A minibinder against a colicin D domain-containing protein

The surface that this binder covers on its target, a colicin D domain-containing protein from Mycobacterium persicum, runs along a helix near the target's C terminus and across a neighbouring strand and loops. Two helices of the 92-residue minibinder lie on this partly hydrophobic face, while its long, aspartate-rich loop reaches a polar patch nearby. All structures and effects on binding described here come from computational prediction, not from laboratory measurement.

Target sequence: MERKYYHAKDFGVTDSRGRAGFDAFDRAVKQVVNDPATMHIQGTYRGQPAIIDYNPKSGLCVIQTPDGRFISGWRLNYEQAAYVLNEGKLGGD

Starting binder sequence: MTAKELLAYAEAIAYLALLLPPDDDDADGDDDDDDAGGGGHSSLQTVIIIIIRIIDKYAPGMSPEQTRMIYESLRPIFRFVRRKRRAMRALQ

Predicted complex (target, then binder):
Amino acid sequence: MERKYYHAKDFGVTDSRGRAGFDAFDRAVKQVVNDPATMHIQGTYRGQPAIIDYNPKSGLCVIQTPDGRFISGWRLNYEQAAYVLNEGKLGGD
Amino acid sequence: MTAKELLAYAEAIAYLALLLPPDDDDADGDDDDDDAGGGGHSSLQTVIIIIIRIIDKYAPGMSPEQTRMIYESLRPIFRFVRRKRRAMRALQ
């Protein structure tokens, strides 16, 4: 969470960097992952196996390792969303 | 429009991508960082973006589960169309 906090604003988290902000970001990420609209795509991130959790209603995306560890997340633009839906990939091959 | 009708409409649009020239499909997806935009559009990616916009128009009237199911049903079709377009390009 801490290393990727610069993405937190996409998730609606505006708190200053700190424990309260990291906890809010963690909650927002979990809300996306658990949202019924969110797809859970077995794909790749930067050429490595990953779970891509893409919510087509909000445009938000969460990237996890196959064993469920948070990697990153942000709001996708349309090109990224089409790439996820078409190829199951983000961040290159 | 029902979710079933929307899916059928989106499927038809996806299959129409087979009528487009496939020679613009190579080199797509060289996206190398967390928040980088994609490269140039392929014709298939453009069609998928159009489908996303159509679904967004009707999404407020659908449950979250219906929205997910539509996209999950479309993904195998996108994969099939991509493979066919790549095969057609290889024959040119």
């Amino acid at each position: 969470m801490e290393r990727k906090y610069y993405h937190a604003k996409d998730f609606g988290v505006t708190d200053s960097r700190g424990r309260a902000g990291f906890d809010a970001f963690d909650r927002a990420v979990k809300q996306v992952v658990n949202d019924p609209a969110t797809m859970h795509i077995q794909g790749t991130y930067r050429g490595q196996p990953a779970i891509i959790d893409y919510n087509p209603k909000s445009g938000l995306c969460v990237i996890q390792t196959p064993d469920g560890r948070f990697i990153s997340g942000w709001r996708l633009n349309y090109e990224q969303a089409a790439y996820v839906l078409n190829e199951g990939k983000l961040g290159g091959d | 429009m029902t979710a079933k009708e929307l899916l059928a409409y989106a499927e038809a649009i996806a299959y129409l991508a087979l009528l487009l020239p496939p020679d613009d499909d190579d080199a797509d997806g060289d996206d190398d960082d967390d928040d980088a935009g994609g490269g140039g559009h392929s014709s298939l990616q453009t069609v998928i973006i159009i489908i996303i916009r159509i679904i967004d128009k009707y999404a407020p009237g659908m449950s979250p589960e219906q929205t997910r199911m539509i996209y999950e049903s479309l993904r195998p079709i996108f994969r099939f169309v991509r493979r066919k377009r790549r095969a057609m390009r290889a024959l040119q």

Each mutant carries one substitution in the template, which is the best binder so far and at first the starting sequence.

Problem: Does the mutant with I to L at position 52 show enhanced predicted affinity over the template?

Solution: No, it is diminished. In the binder's second helix, I52 rests against target Y78, A81 and L85. Leucine keeps these partners and adds target A82, so lost contacts do not explain the result. Isoleucine branches nearer the backbone, and that shape may fit this hydrophobic patch better.

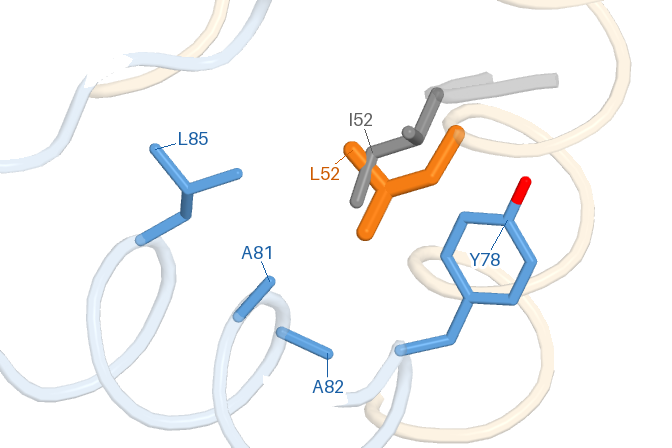
I to L at position 52, with the old side chain gray, the new one orange, and target Y78, A81, A82 and L85 blue. Dashes in these pictures mark polar contacts in a single prediction; a bond that most other predictions lack is treated as absent in the text.

Problem: In the computational model, does D to F at position 33 tighten or loosen the complex?

Solution: It loosens the complex. Either residue at this loop position only grazes target R46, so the aromatic ring finds little to bury itself against. Elsewhere, binder H41 lets go of target E79 while binder R82 gains a salt bridge to target E87, suggesting an indirect effect.

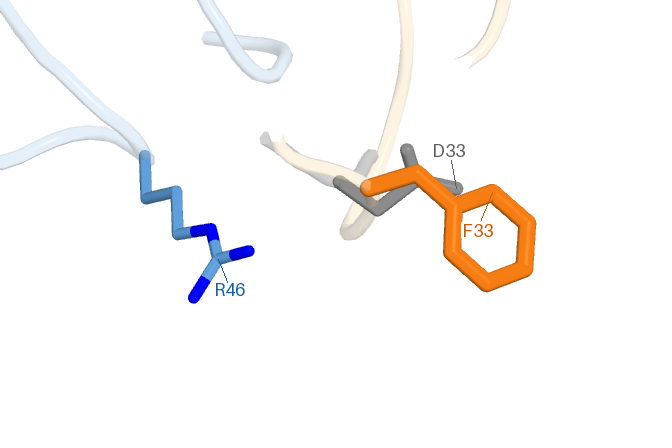
D to F at position 33, with target R46.

Problem: After R to Q at position 75, is the binder expected to attach better than before?

Solution: No, it is expected to attach less well. From the binder's third helix, R75 lies along target M39, I41 and L85 and hydrogen-bonds to the L85 backbone. Glutamine retains only the M39 contact, probably because it lacks arginine's reach.

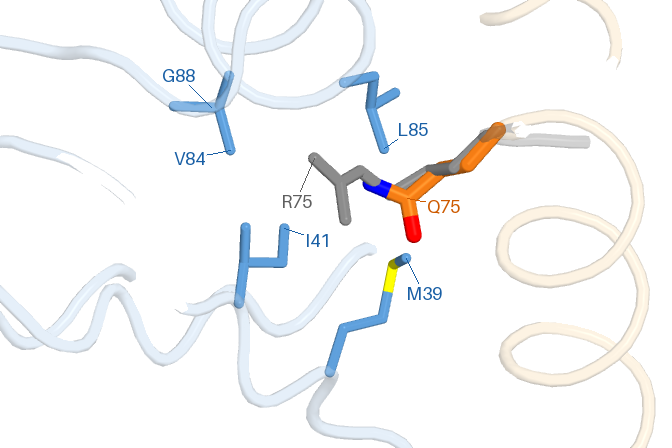
R to Q at position 75, with target M39, I41 and L85.

Problem: Would G to S at position 37 disrupt predicted binding?

Solution: No, binding looks undisturbed, and the template keeps glycine. This loop residue only brushes target N77 and Q80, and serine makes no lasting contact, so little seems to be at stake.

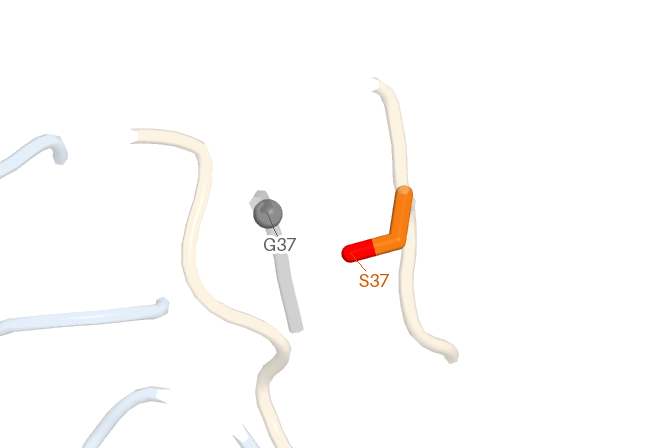
G to S at position 37, with the old binder laid onto the new pose.

Problem: Does E to K at position 72 enhance computed affinity?

Solution: No, it is greatly diminished. In the third helix, binder E72 leans on target M39, which lysine scarcely reaches. Binder H41 also loses its hydrogen bond to target E79. These small changes hardly account for so large a drop, though a positive charge between binder R68 and R75 might unsettle both arginines.

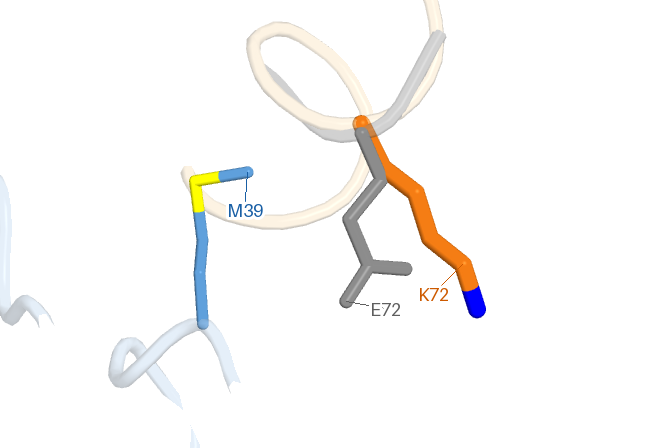
E to K at position 72, with target M39.

Problem: Does D to G at position 30 tighten or loosen the modelled complex?

Solution: It tightens the complex, and this mutant becomes the template. The aspartate has no steady partner, whereas glycine forms a backbone-to-backbone hydrogen bond with target G92. Further along the loop, binder D31 settles against target Q80, and binder D32 gains a salt bridge to target R46 and contact with target G91. Glycine's backbone freedom probably lets the loop lie closer.

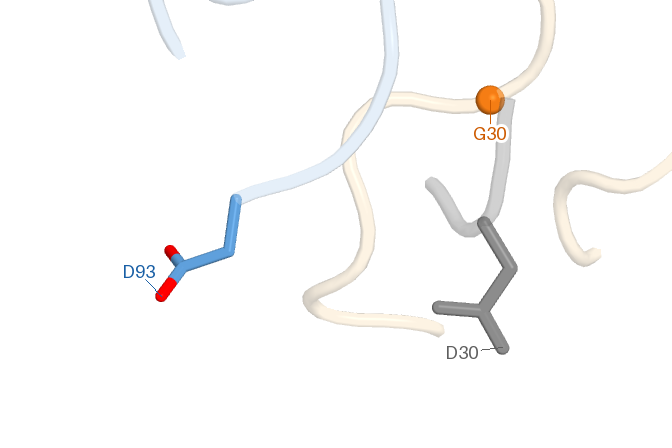
D to G at position 30, with target D93.

Problem: After I to V at position 48, is the binder predicted to attach better than the new template?

Solution: No, it attaches less well in the model. In the second helix, binder I48 touches target A82 and N86, as does valine. The smaller side chain may fill that space less fully. The binder's loop also loses contacts with target H7, Q80 and G91.

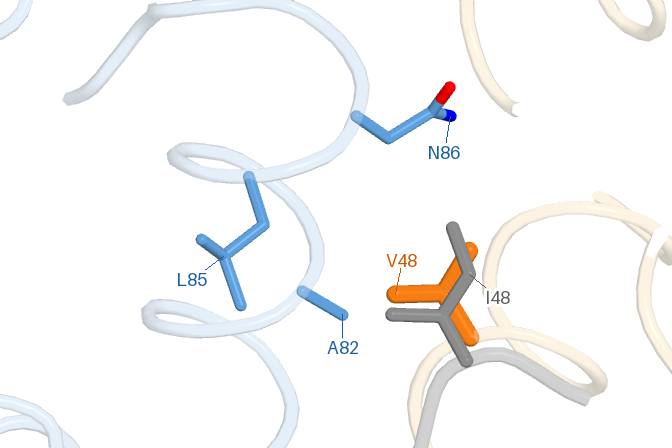
I to V at position 48, with target A82, L85 and N86.

Problem: Would Q to M at position 45 disrupt modelled binding?

Solution: No, binding looks much the same, and the template stays. In the second helix, glutamine touches target A82 and hydrogen-bonds to the backbone of target E79. Methionine gives up that bond but adds contact with target Y83, plausibly an even trade of polar for hydrophobic contact.

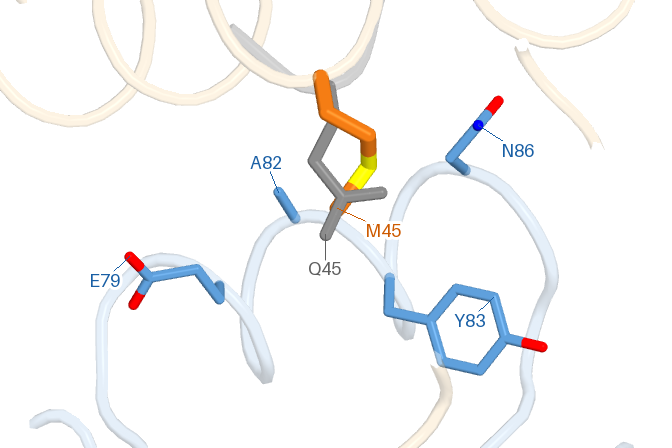
Q to M at position 45, with target E79, A82, Y83 and N86.

Problem: Does the mutant with Y to L at position 15 show enhanced predicted affinity?

Solution: No, it is comparable, and tyrosine remains. This position lies in the binder's first helix, where neither side chain makes sustained contact with the target.

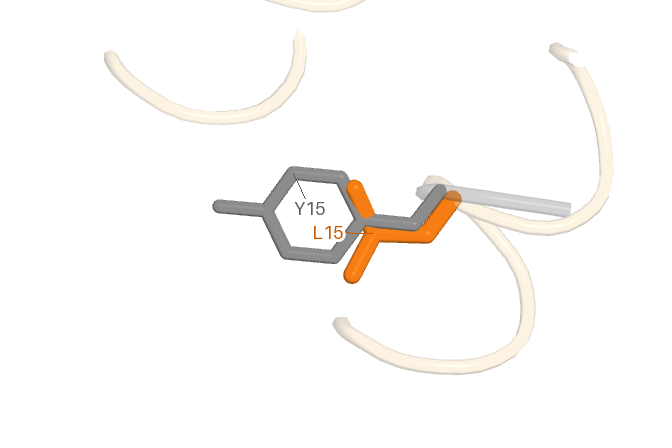
Y to L at position 15 of the binder.

Problem: In the model, does R to E at position 75 tighten or loosen the complex?

Solution: It loosens the complex severely. The mutant cannot be placed reliably on the target, so its contacts are unknown. Like glutamine, glutamate is probably too short to span target M39, I41 and L85. Its side chain also cannot donate arginine's hydrogen bond to the L85 backbone, and its charge may repel that carbonyl oxygen.

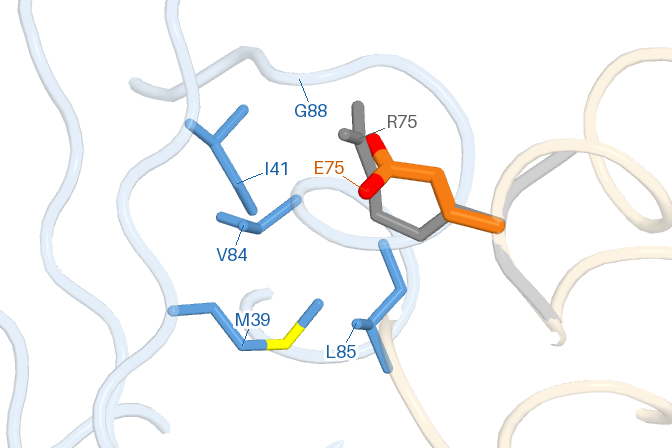
R to E at position 75, with the mutant laid onto the template's pose beside target M39, I41 and L85.

Problem: After S to A at position 63, is the binder expected to attach better?

Solution: No, about as before, so serine stays. In the loop leading into the third helix, both residues merely skim target K57, and the hydroxyl appears to add little.

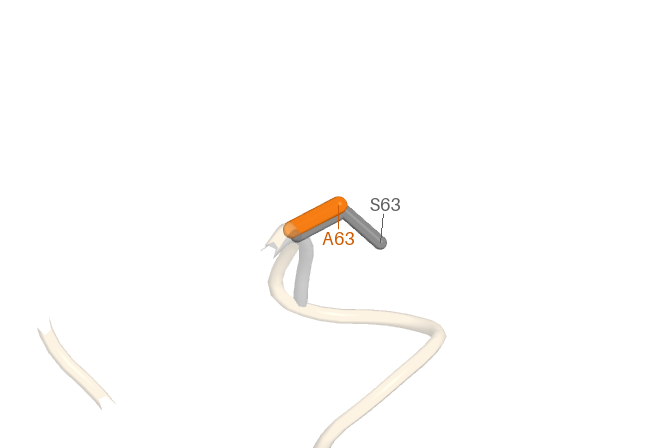
S to A at position 63 of the binder.

Problem: Would I to K at position 52 disrupt predicted binding?

Solution: Yes, predicted binding weakens. Lysine still lies against target Y78 and A81 and adds a hydrogen bond to the backbone of target P56, but it loses target A82 and L85. Together with the leucine mutant, this suggests that the patch prefers both the shape and the nonpolar character of isoleucine.

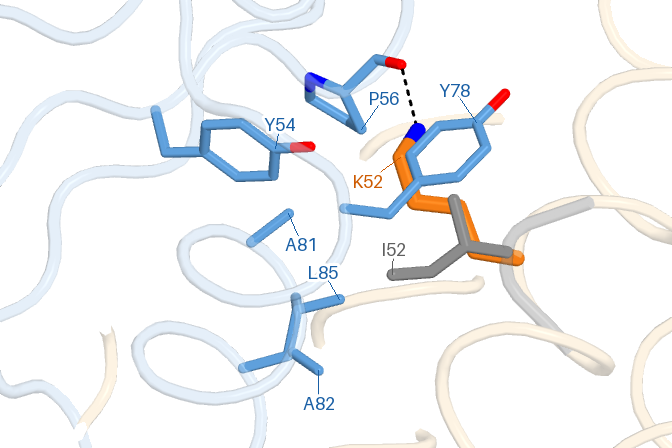
I to K at position 52, with target P56, Y78, A81, A82 and L85.

Problem: Does D to A at position 31 enhance computed affinity over the template?

Solution: No, it is comparable, and aspartate is kept. In the loop, binder D31 touches and hydrogen-bonds to target Q80, and its backbone pairs with that of target G91. Alanine holds Q80 through a backbone hydrogen bond, while binder D32 gains packing against target R46, which may offset the losses.

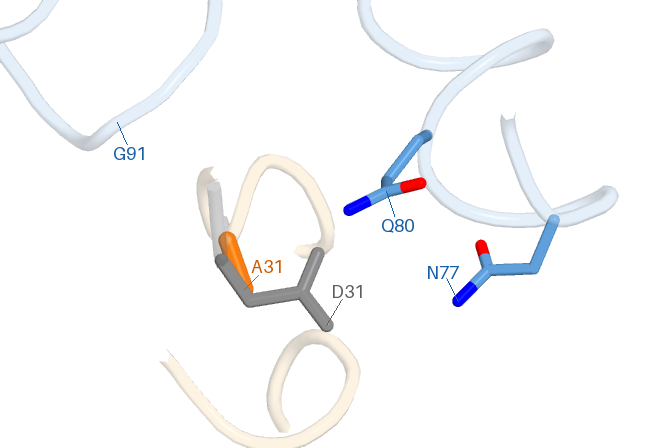
D to A at position 31, with target N77, Q80 and G91.

Problem: Does R to V at position 68 tighten or loosen the modelled complex?

Solution: It loosens the complex greatly. In the third helix, binder R68 hydrogen-bonds to the backbone of target P36 and lies over target A37 and M39. Valine touches target A37 and P56 but cannot supply that bond. Binder P64 and E65 also lose their hold on target P36, so arginine likely anchors this end of the helix.

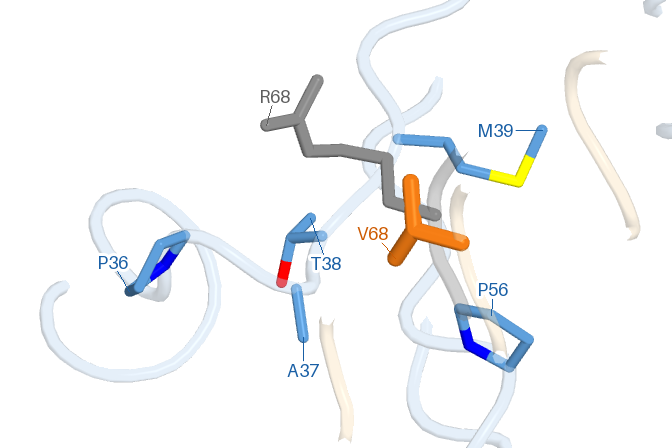
R to V at position 68, with target P36, A37, T38, M39 and P56.

Problem: After E to Y at position 72, is the binder predicted to attach better?

Solution: No, it is predicted to attach far less well. Tyrosine keeps the contact with target M39 and adds a hydrogen bond to the backbone of target H40, but binder D34 loses its salt bridges to target K4 and R46. The local contacts do not explain the drop. Since lysine also fares badly, the negative charge may matter, perhaps by steadying binder R68 and R75.

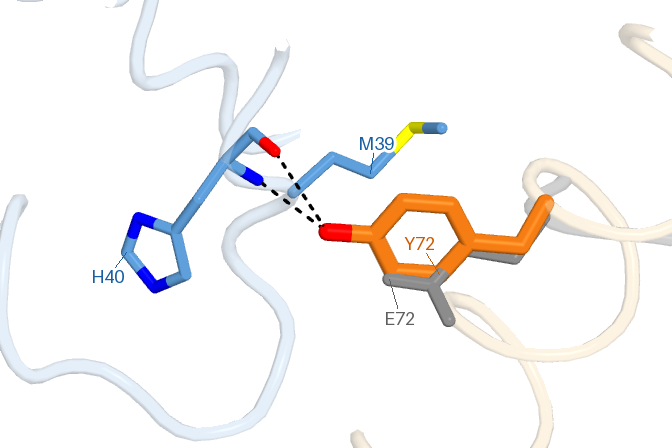
E to Y at position 72, with target M39 and H40.

Problem: Would I to L at position 48 disrupt computed binding?

Solution: Yes, it is badly disrupted. Leucine keeps target N86 but loses target A82, and the binder's loop loses contacts with target Q80 and G91. Valine, which retains A82, costs less, so this site seems to favor branching near the backbone along with isoleucine's full size.

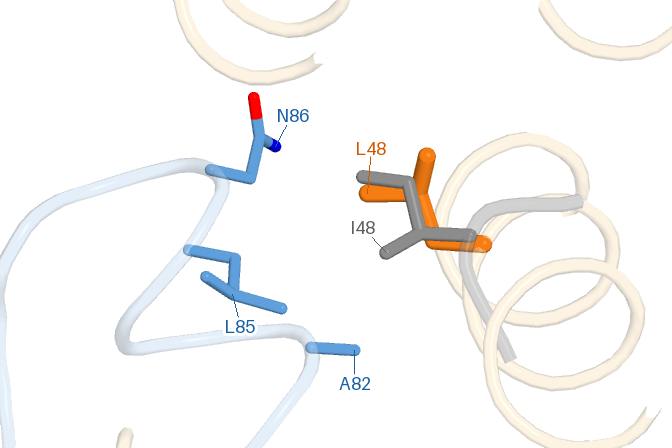
I to L at position 48, with target A82, L85 and N86.

Problem: Does the mutant with R to H at position 82 show enhanced predicted affinity?

Solution: Yes, it is enhanced, and this mutant becomes the template. In the third helix, arginine hydrogen-bonds to target N86 and forms a salt bridge with target E87. Histidine hydrogen-bonds to both and still rests on N86. Its compact ring may suit this polar edge, although the contacts do not clearly explain the gain, since the salt bridge from binder R86 to target E87 disappears too.

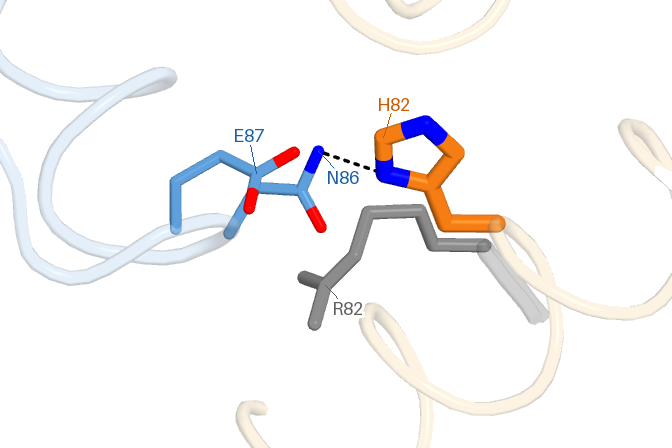
R to H at position 82, with target N86 and E87.

Problem: In the model, does E to W at position 65 tighten or loosen the complex?

Solution: It loosens the complex greatly. Near the start of the third helix, both side chains rest on target P36, so the bulky ring wins no new partner. The binder's distant loop loses contacts with target Q80 and G91. Tryptophan may shift how the binder sits, but the cause is unclear.

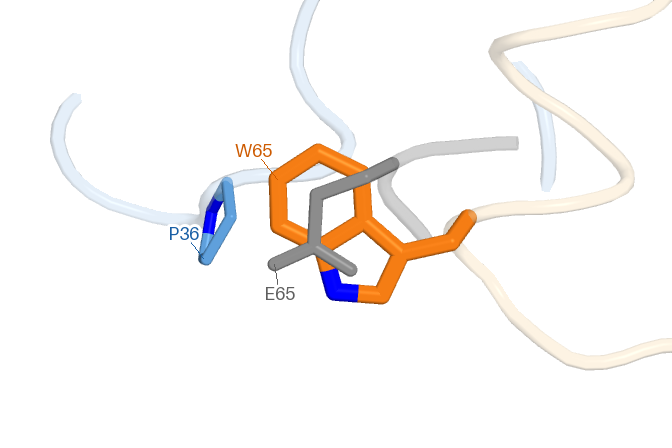
E to W at position 65, with target P36.

The best design overall carries D to G at position 30 and R to H at position 82. It is predicted to bind far better than the starting binder, and its interface is modelled with confidence.

Final binder sequence: MTAKELLAYAEAIAYLALLLPPDDDDADGGDDDDDAGGGGHSSLQTVIIIIIRIIDKYAPGMSPEQTRMIYESLRPIFRFVHRKRRAMRALQ

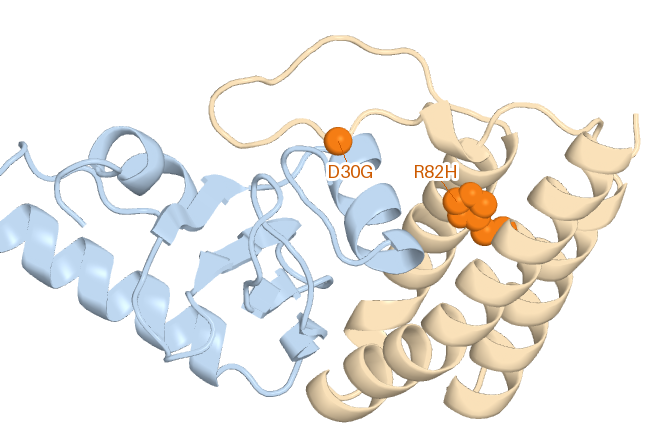
The final complex, with the target pale blue, the binder pale orange, and the substitutions at positions 30 and 82 as orange spheres.

The predictions favor a closely fitted hydrophobic face against the target helix that bears Y78, A81, A82 and L85. Binder I48 and I52 do best as isoleucine among the residues tried, and binder I49, Y71 and F78, which are untested, extend that face. Along the third helix, the predictions favor arginine at binder positions 68 and 75, long enough to lie over target M39 and hydrogen-bond to the target's backbone. They also favor glutamate at positions 65 and 72, despite its sparse contacts, and histidine at position 82, facing target N86 and E87.

In the binder's loop, the predictions favor glycine at position 30, followed by an acidic stretch in which D32, D33 and D34 meet the positive patch formed by target K4 and R46. The substitutions tried at binder positions 15, 31, 37, 45 and 63 make little predicted difference. The changes to avoid are shortening the anchoring arginines, reversing the charge at position 72 or 75, reshaping the isoleucines at 48 and 52, and putting aromatic rings in place of the acidic residues at 33, 65 and 72.